The most distinctive residue of this site is a tryptophan on a loop of the target, a broad aromatic surface in an otherwise strongly acidic neighborhood. The target is the cysteine-rich CPCC domain-containing protein from Gammaproteobacteria, and the binder is a nanobody. Everything said here about structure or binding comes from computer prediction; none of it was measured in a laboratory.

Target: MVKDNKIMDRFVSMEKHGCPICGYSDITVLDDFNLTTYEICECCGSESGVEYDQYSTPEAITKVRNEWVVEKRCEWWGDKSSIPKDWVPYSQMKSAGIKVPNRD

Starting nanobody: DVQLVESGGGVVQPGGSLRLSCVASGYPVSSLPGGWYRQAPGKEREKVAHINLSGKTLYADSAKGRFTISRDESKNTVYLQMNSLRPEDTAAYYCRAYLSAVHTLYWGQGTLVTVSS

Predicted starting complex, target first:
Amino acid sequence: MVKDNKIMDRFVSMEKHGCPICGYSDITVLDDFNLTTYEICECCGSESGVEYDQYSTPEAITKVRNEWVVEKRCEWWGDKSSIPKDWVPYSQMKSAGIKVPNRD
Amino acid sequence: DVQLVESGGGVVQPGGSLRLSCVASGYPVSSLPGGWYRQAPGKEREKVAHINLSGKTLYADSAKGRFTISRDESKNTVYLQMNSLRPEDTAAYYCRAYLSAVHTLYWGQGTLVTVSS
């Protein structure tokens, strides 16, 4: 059994702004009480409180991200007219401090 | 306590239009981010349209250009205007809202939309 770090399990380190999956910046994923907002990221389609929550481990976040990157090929989920000019998904993730999955 | 009641579903021919209504009680819709989901027989429930905390509207690709989500604060109602309906839009449509003050999701009971010739 994996030992729990009770302090780390109860301390929320996730940023309130920005999608933790894809790095899209125009979303609020935690409220002022560090609770999930149930907002849907227009970039990757991941929903705060559904695909992840405020206590999701880095490994759980990476699993969701790998599904978007590998299976969905970083496809924009929402209205295609909302895609930022010159949008590059790997640049978005890098700018958000996300280590991009190395898949061959 | 928030209650959501959908209405406006029915049977319509392809190319037709319907407007779904979701009447909220117990809290103002202007403060309830949420939207519309649908579930076709044998399929998983999917996101259709959403109004986020900032009031920005979001649409799944399948809904873009045909559906419009909106709110009417005077009637405490969220609408989904559905135009150019196709048989693949046949589903049960559910309204959902999130109330942050109690960290709770609220779902309506659903309204059926059938698109067939």

Numbers run sequentially along each chain, so the nanobody's do not follow an antibody scheme. The tryptophan is target Trp77. In the starting model, nanobody Lys47 and Ala60, both framework residues, rested against it. Beside it ran a target strand, where Ile40 met Lys47, His50 and Leu58 of the binder. Acidic target residues surrounded this patch: Lys47 formed salt bridges with Glu47 and Glu51, Lys56 with Asp26 and Glu42, Lys64 with Asp79, and Arg96 with Glu47. At the other end, CDR3 residues Tyr98, His103 and Leu105 covered target residues Leu35 to Tyr38. Each candidate below was built on the current lead, and replaced it only if it ranked better.

The first candidate carried Pro28→Ala/Tyr59→His. Pro28, in CDR1, had no steady contact with the target, while Tyr59, in CDR2, only grazed target Gly78 and Asp79. The candidate ranked better than the starting design and became the current lead. His59 now sat firmly against Asp79, and Ala28 still touched nothing. A smaller, more polar ring probably suits an acidic neighbor better than tyrosine does, though the two mutations were not separated.

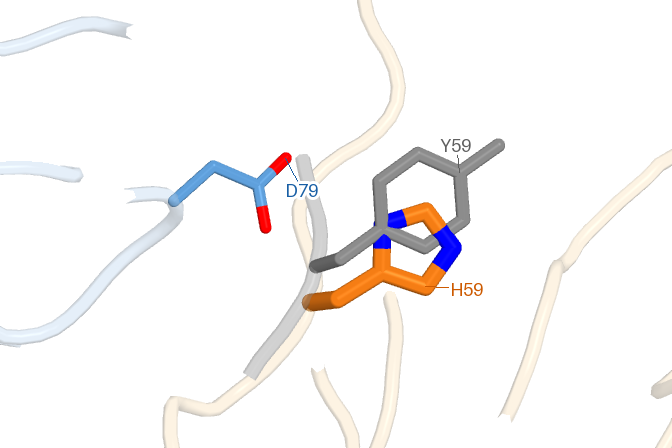
Tyr59→His beside target Asp79, with the old side chain gray, the new one orange and the target blue. Only one of the repeated predictions is pictured each time, with dashes for its possible hydrogen bonds; a bond that most other predictions lack is treated as absent in the text.

Next came Asn52→Met/His59→Tyr. Asn52, in CDR2, lay against target Glu39 and hydrogen-bonded to the backbone of Ile40; His59 held its contact with Asp79. This candidate was predicted to bind more weakly, and the lead stood. Met52 still touched Glu39 but had lost the hydrogen bond, as expected of a side chain with little polarity, and Tyr59 returned to a glancing contact with Trp77, Gly78 and Asp79. Either change could have contributed.

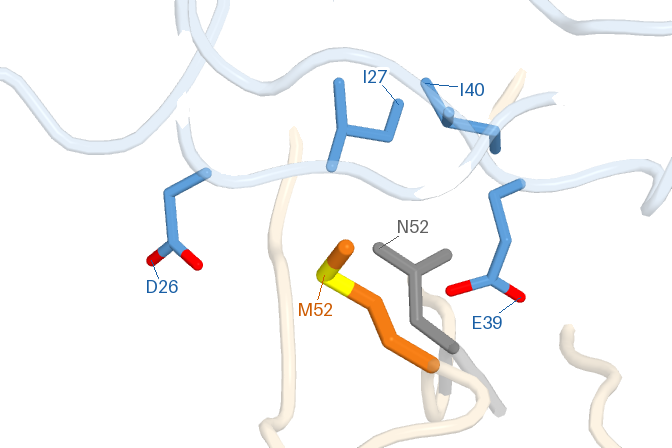
Asn52→Met near target Asp26, Ile27, Glu39 and Ile40.

His59→Gly/Ala101→Glu followed. His59 was still in contact with Asp79, and Ala101, in CDR3, touched nothing steadily. In silico the pair outperformed the lead and replaced it. Gly59 had no side chain to offer, but its backbone now hydrogen-bonded with the backbone of Asp79, and nanobody Asp61 came into contact with target Lys80, an oppositely charged partner. Glu101 made no steady contact, so its share in the gain is unclear.

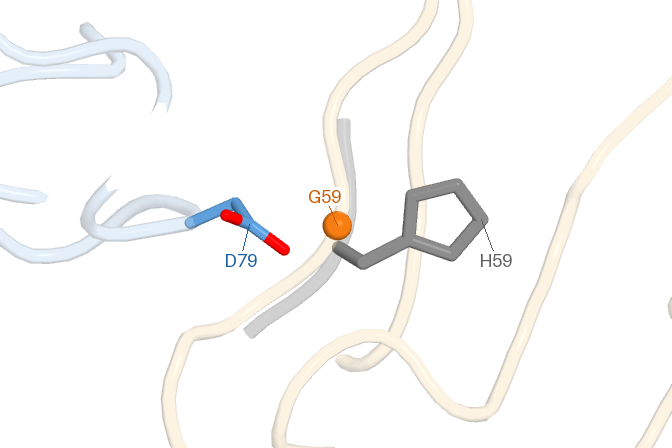
His59→Gly beside target Asp79.

The next candidate combined Lys56→Asn/Tyr98→Phe. Lys56, in CDR2, formed salt bridges with target Asp26 and Glu42. Tyr98, in CDR3, hydrogen-bonded to the backbone of Thr36 and lay against Thr37 and Tyr38. The modelled interaction got weaker, and the lead was kept. Asn56 had no steady contact, and Phe98 kept its neighbors but not the hydrogen bond; Leu53 also lost its contact with Thr37. The likely cost was a positive charge at one position, a hydroxyl at the other, or both.

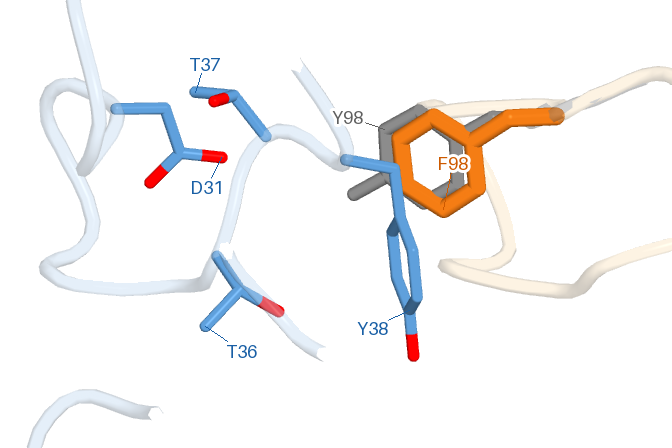
Tyr98→Phe near target Asp31, Thr36, Thr37 and Tyr38.

Pro33→Gly/Asn52→Arg was tried next. Pro33, in CDR1, made no steady contact, and Asn52 was touching Glu39. Predicted affinity increased, and the candidate became the current lead. Arg52 formed a salt bridge with Glu39 and hydrogen-bonded to the backbone of Asp26 and Ile40, while neighboring Leu53 gave up its contacts with Thr37 and Glu39. A long, positively charged side chain plausibly repaid that loss on so acidic a surface. Gly33 still touched nothing, but its contribution was not tested alone.

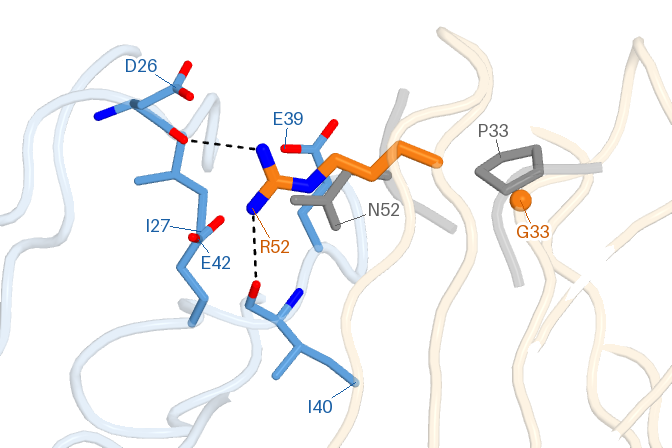
Asn52→Arg and Pro33→Gly, with target Asp26, Ile27, Glu39, Ile40 and Glu42.

Then came Gly59→Glu/Leu105→Met. Gly59 shared its backbone hydrogen bond with Asp79, and Leu105, in CDR3, lay against target Tyr38. The candidate ranked worse and was dropped. Both listed contacts survived, but Leu58 lost its hold on Ile40. A negative side chain introduced near Asp79 may have been unfavorable, since like charges repel.

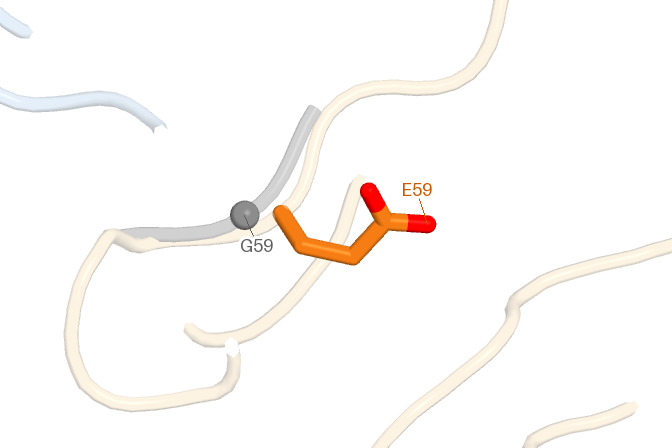
Gly59→Glu, with no target residue close enough to be drawn.

His50→Tyr/Leu58→Ser altered two CDR2 residues facing the strand. His50 touched Ile40, and Leu58 touched both Ile40 and Glu42. The candidate was predicted to bind much more weakly, leaving the lead unchanged. Tyr50 still met Ile40; Ser58 hydrogen-bonded to Glu42 but no longer reached Ile40. A small polar side chain probably cannot replace leucine's greasy surface there, although the larger ring at position 50 may also have done harm.

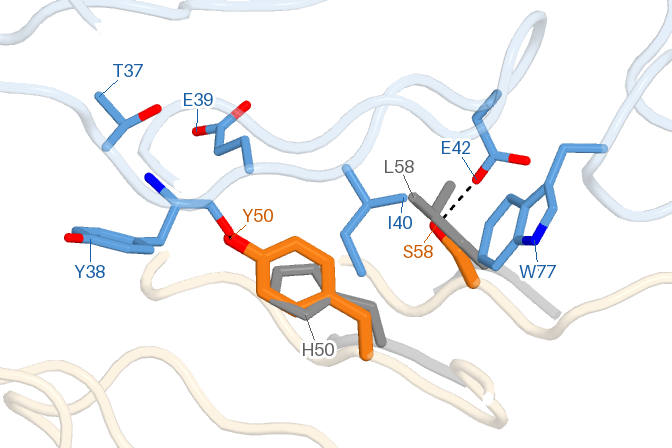
His50→Tyr and Leu58→Ser, with target Thr37, Tyr38, Glu39, Ile40, Glu42 and Trp77.

In the next candidate, Thr57→Ala/Gly59→Tyr, the first residue had no steady contact and the second held the backbone hydrogen bond with Asp79. It underperformed the lead by a wide margin and was not carried forward. Tyr59 lost that bond and only brushed Trp77, Gly78 and Asp79. Around it, Lys56 lost its salt bridge with Asp26, Leu58 its contact with Ile40, and Asp61 its contact with Lys80; new Lys64 contacts with Trp77 and Gly78 did not make up the difference. The bulk of tyrosine may have disturbed this edge.

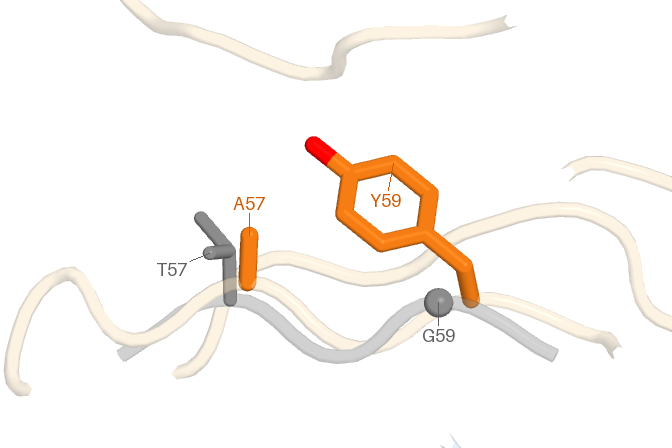
Gly59→Tyr and Thr57→Ala, with no target residue close enough to be drawn.

Gly59→Tyr appeared again, now joined by His103→Ser. Gly59 still had its backbone bond with Asp79, and His103, in CDR3, lay against target Leu35. Predicted affinity decreased sharply, and the lead remained. This time the backbone bond survived, and Lys64 even gained a salt bridge with Asp79. Ser103 hydrogen-bonded to Asp31 but left Leu35, and Leu58 again lost Ile40. These losses point the right way, but the contacts do not fully explain so large a drop.

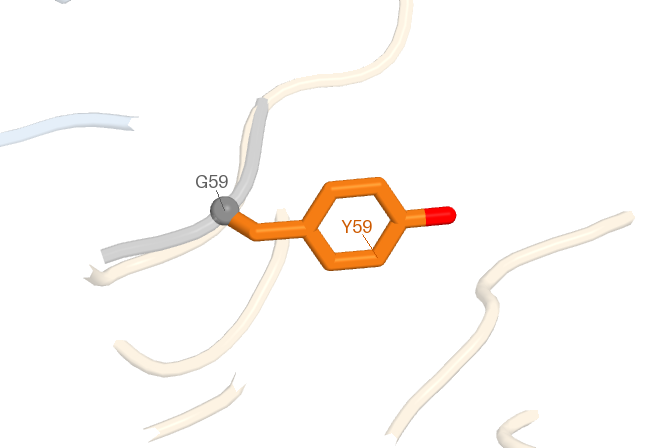
Gly59→Tyr, with no target residue close enough to be drawn.

Leu58→Ile/His103→Arg came next. Leu58 bridged Ile40 and Glu42, and His103 touched Leu35. The candidate ranked far worse, so neither mutation was kept. Ile58 contacted Glu42 and Trp77 but not Ile40, while Arg103 stayed on Leu35. Tyr98 lost its hydrogen bond to the Thr36 backbone and its contact with Thr37, perhaps because the larger, charged side chain at 103 disturbed that end of the interface.

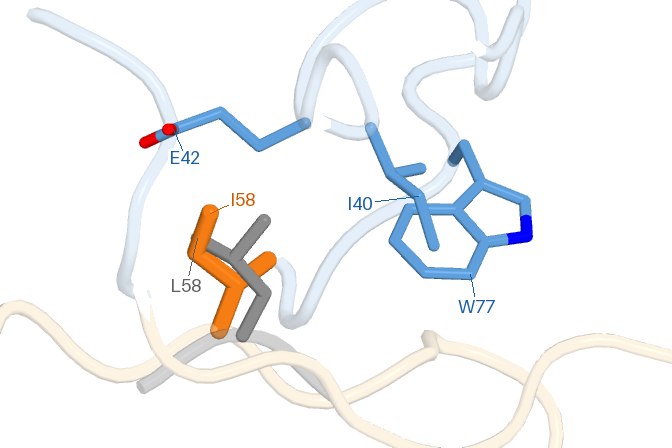
Leu58→Ile near target Ile40, Glu42 and Trp77.

Gly34→Leu/Gly59→His followed. Gly34, in CDR1, had no steady contact, and Gly59 offered only its backbone to Asp79. The modelled interaction got stronger, and this candidate became the current lead. His59 kept the backbone bond and added a side-chain hydrogen bond and close contact with Asp79, a sensible match between a polar ring and an acid. Leu58 moved from Ile40 to Trp77. Leu34 touched nothing steadily, so any effect it had must have been indirect.

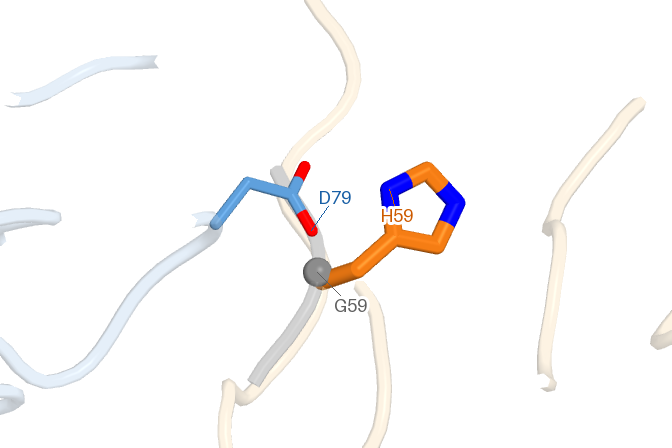
Gly59→His beside target Asp79.

Lys56→Arg/Tyr98→Val was next. Lys56 bridged Asp26 and Glu42; Tyr98 held the Thr36 backbone and lay against Thr37 and Tyr38. The result was a far weaker predicted binder, and the lead stayed in place. Arg56 preserved both salt bridges, but Val98 touched only Tyr38. His103 lost its hydrogen bonds to Thr36, and Arg52 lost the one to the Asp26 backbone. Valine has neither a hydroxyl nor an aromatic ring, which probably accounts for part of the fall.

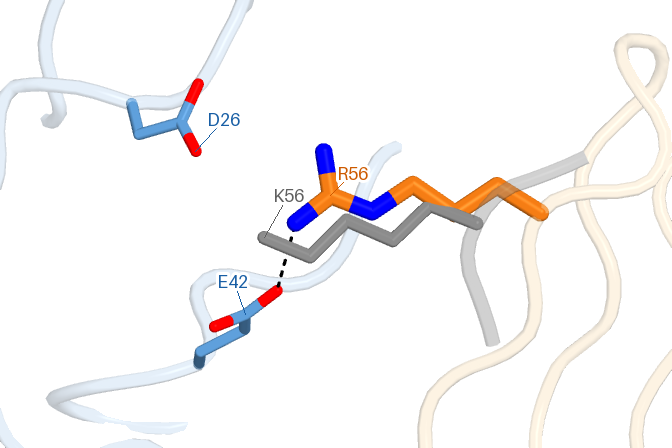
Lys56→Arg near target Asp26 and Glu42.

His50→Ile/His59→Tyr then changed two histidines, one resting on Ile40 and the other bound to Asp79 through both backbone and side chain. It ranked far worse than the lead, which was retained. Ile50 still touched Ile40, but Tyr59 had only slight contact with Trp77, Gly78 and Asp79, and Arg52 lost its bond to the Asp26 backbone. Losing the polar partner of Asp79 is a likely cause; the effect of Ile50 remains open.

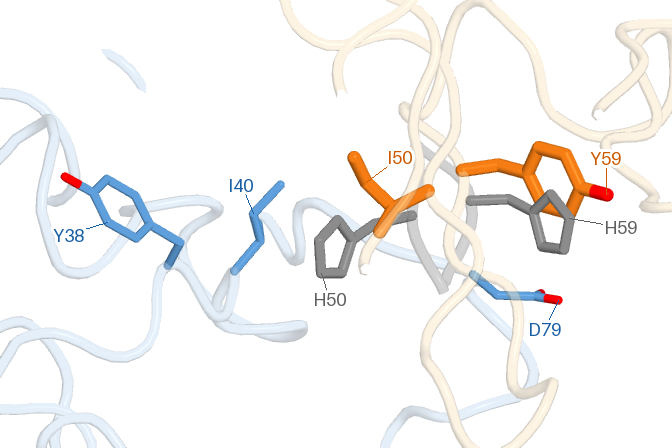
His59→Tyr and His50→Ile, with target Tyr38, Ile40 and Asp79.

Leu58→Arg/Tyr98→Ile came after that. Leu58 now lay against Glu42 and Trp77, and Tyr98 kept its usual place over Thr36, Thr37 and Tyr38. In silico the candidate fell far short of the lead and was set aside. Arg58 kept both contacts and added a salt bridge with Glu42, yet Arg52 lost its bonds to the Asp26 and Ile40 backbones, and Lys56 lost its bridge to Asp26. Ile98 touched only Tyr38. The extra positive charge may have competed with its neighbors for the same acids.

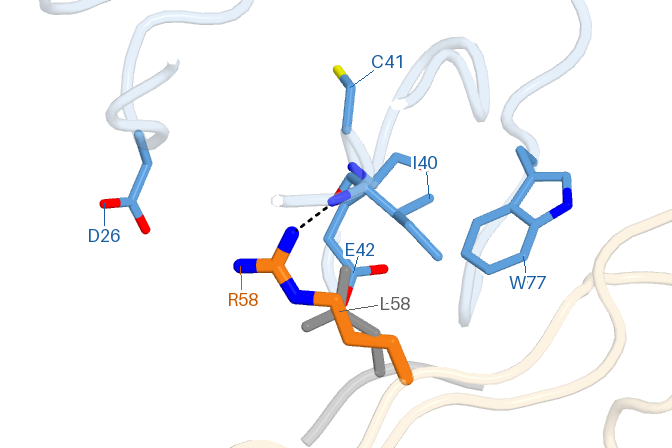
Leu58→Arg near target Asp26, Ile40, Cys41, Glu42 and Trp77.

In Arg96→Lys/Tyr98→Asn, both mutations fell in CDR3. Arg96 formed a salt bridge with Glu47, and Tyr98 made its familiar contacts. Predicted affinity dropped heavily, and the lead was unchanged. Lys96 kept the salt bridge, whereas Asn98 retained only Tyr38. His103 lost its side-chain bond to Thr36 and its contact with Tyr38, and Leu58 left Trp77. Asparagine is polar but small and not aromatic, so it was probably a poor substitute for tyrosine.

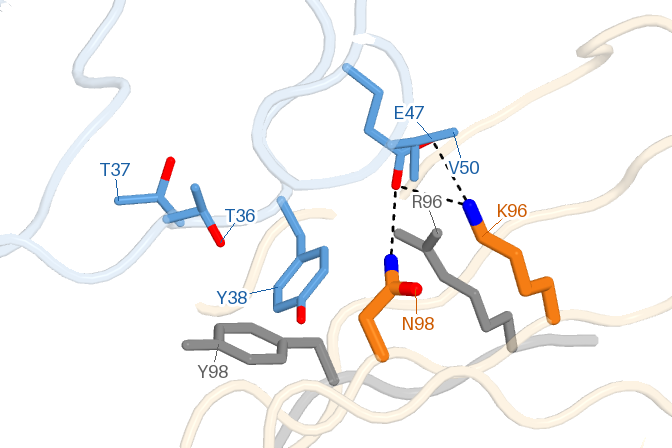
Tyr98→Asn and Arg96→Lys, with target Thr36, Thr37, Tyr38, Glu47 and Val50.

Arg96→Thr/Tyr98→His changed the same two residues, starting from the same contacts. This candidate also ranked worse, though not by the wide margin just seen, and the lead was kept. His98 stayed against Thr37 and Tyr38 and hydrogen-bonded to the backbone of both Thr36 and Thr37. Thr96, however, had no steady contact, and His103 lost its bonds to Thr36. With a polar ring still at 98, the lost charge at 96 is a reasonable suspect.

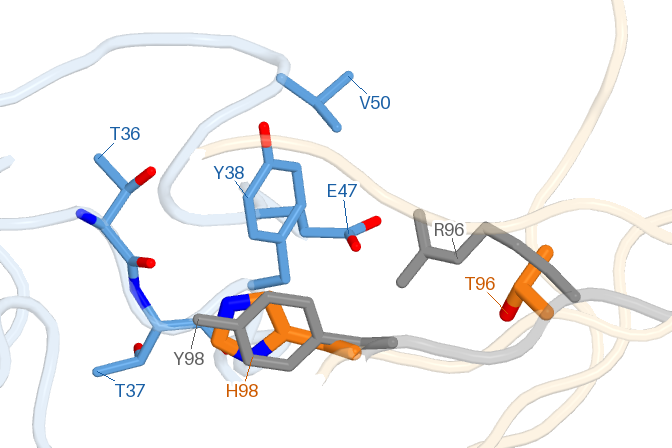
Tyr98→His and Arg96→Thr, with target Thr36, Thr37, Tyr38, Glu47 and Val50.

Arg52→Gln/His59→Tyr revisited two CDR2 positions. Arg52 held Glu39 by a salt bridge and the backbones of Asp26 and Ile40 by hydrogen bonds; His59 was bound to Asp79. The pair was predicted to bind more weakly and did not displace the lead. Gln52 kept its contact with Glu39 and the bond to Ile40, but being uncharged it could form no salt bridge. Tyr59 once more made only slight contact, even though Lys64 regained a salt bridge with Asp79.

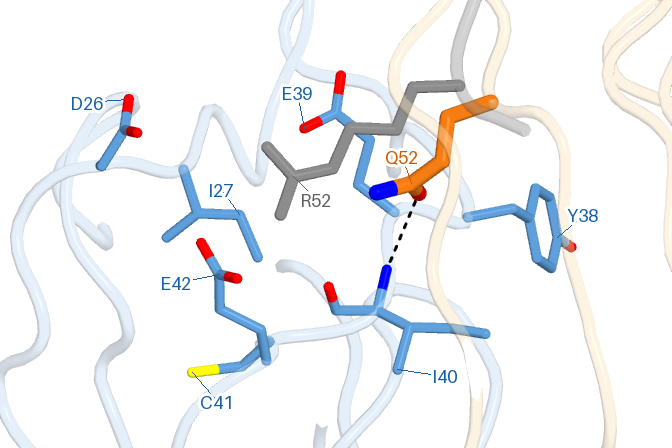
Arg52→Gln near target Asp26, Ile27, Tyr38, Glu39, Ile40, Cys41 and Glu42.

The best design overall was therefore the one that introduced Gly34→Leu/Gly59→His. Relative to the start it carried Pro28→Ala, Pro33→Gly, Gly34→Leu, Asn52→Arg, Tyr59→His and Ala101→Glu, and it ranked far better.

Best design: DVQLVESGGGVVQPGGSLRLSCVASGYAVSSLGLGWYRQAPGKEREKVAHIRLSGKTLHADSAKGRFTISRDESKNTVYLQMNSLRPEDTAAYYCRAYLSEVHTLYWGQGTLVTVSS

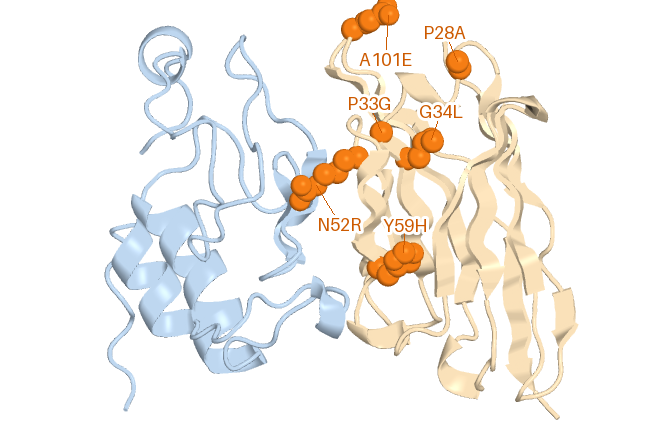
The whole complex, with the target pale blue, the binder pale orange and the side chains that differ from the start shown as orange spheres.

For this target, the predictions favor a binder that answers acid with well-placed positive charge and keeps its greasy and aromatic contacts intact. Every candidate changed two residues, so these lessons rest on patterns rather than isolated effects.

Position 52 favored arginine, which can reach Glu39 and the backbones of Asp26 and Ile40; methionine and glutamine both appeared in weaker candidates. Position 59 favored a side chain suited to Asp79. Histidine was present in two of the gains, glycine served in between through its backbone, and tyrosine was in a losing pair each time it was brought back. Glutamate, which shares Asp79's charge, also lost.

Position 98 favored tyrosine, whose ring covers Thr37 and Tyr38 while its side chain bonds to the Thr36 backbone. Phenylalanine, valine, isoleucine, asparagine and histidine all came in losing pairs, although histidine kept those contacts and its partner mutation may be to blame. Leucine at 58 was best left alone: serine, isoleucine and arginine all accompanied large losses, even when a new polar contact formed. Histidine at 50 and at 103 also looked worth keeping, with less certainty about why.

Lys56 and Arg96 supply positive charge for Asp26, Glu42 and Glu47. Removing either charge accompanied a loss, but swapping lysine and arginine did too, in pairs that also altered Tyr98, so the preferred form is unsettled. Above all, the predictions advise against adding negative charge beside Asp79, restoring bulky tyrosine at 59, or giving up Tyr98 for a single new contact elsewhere.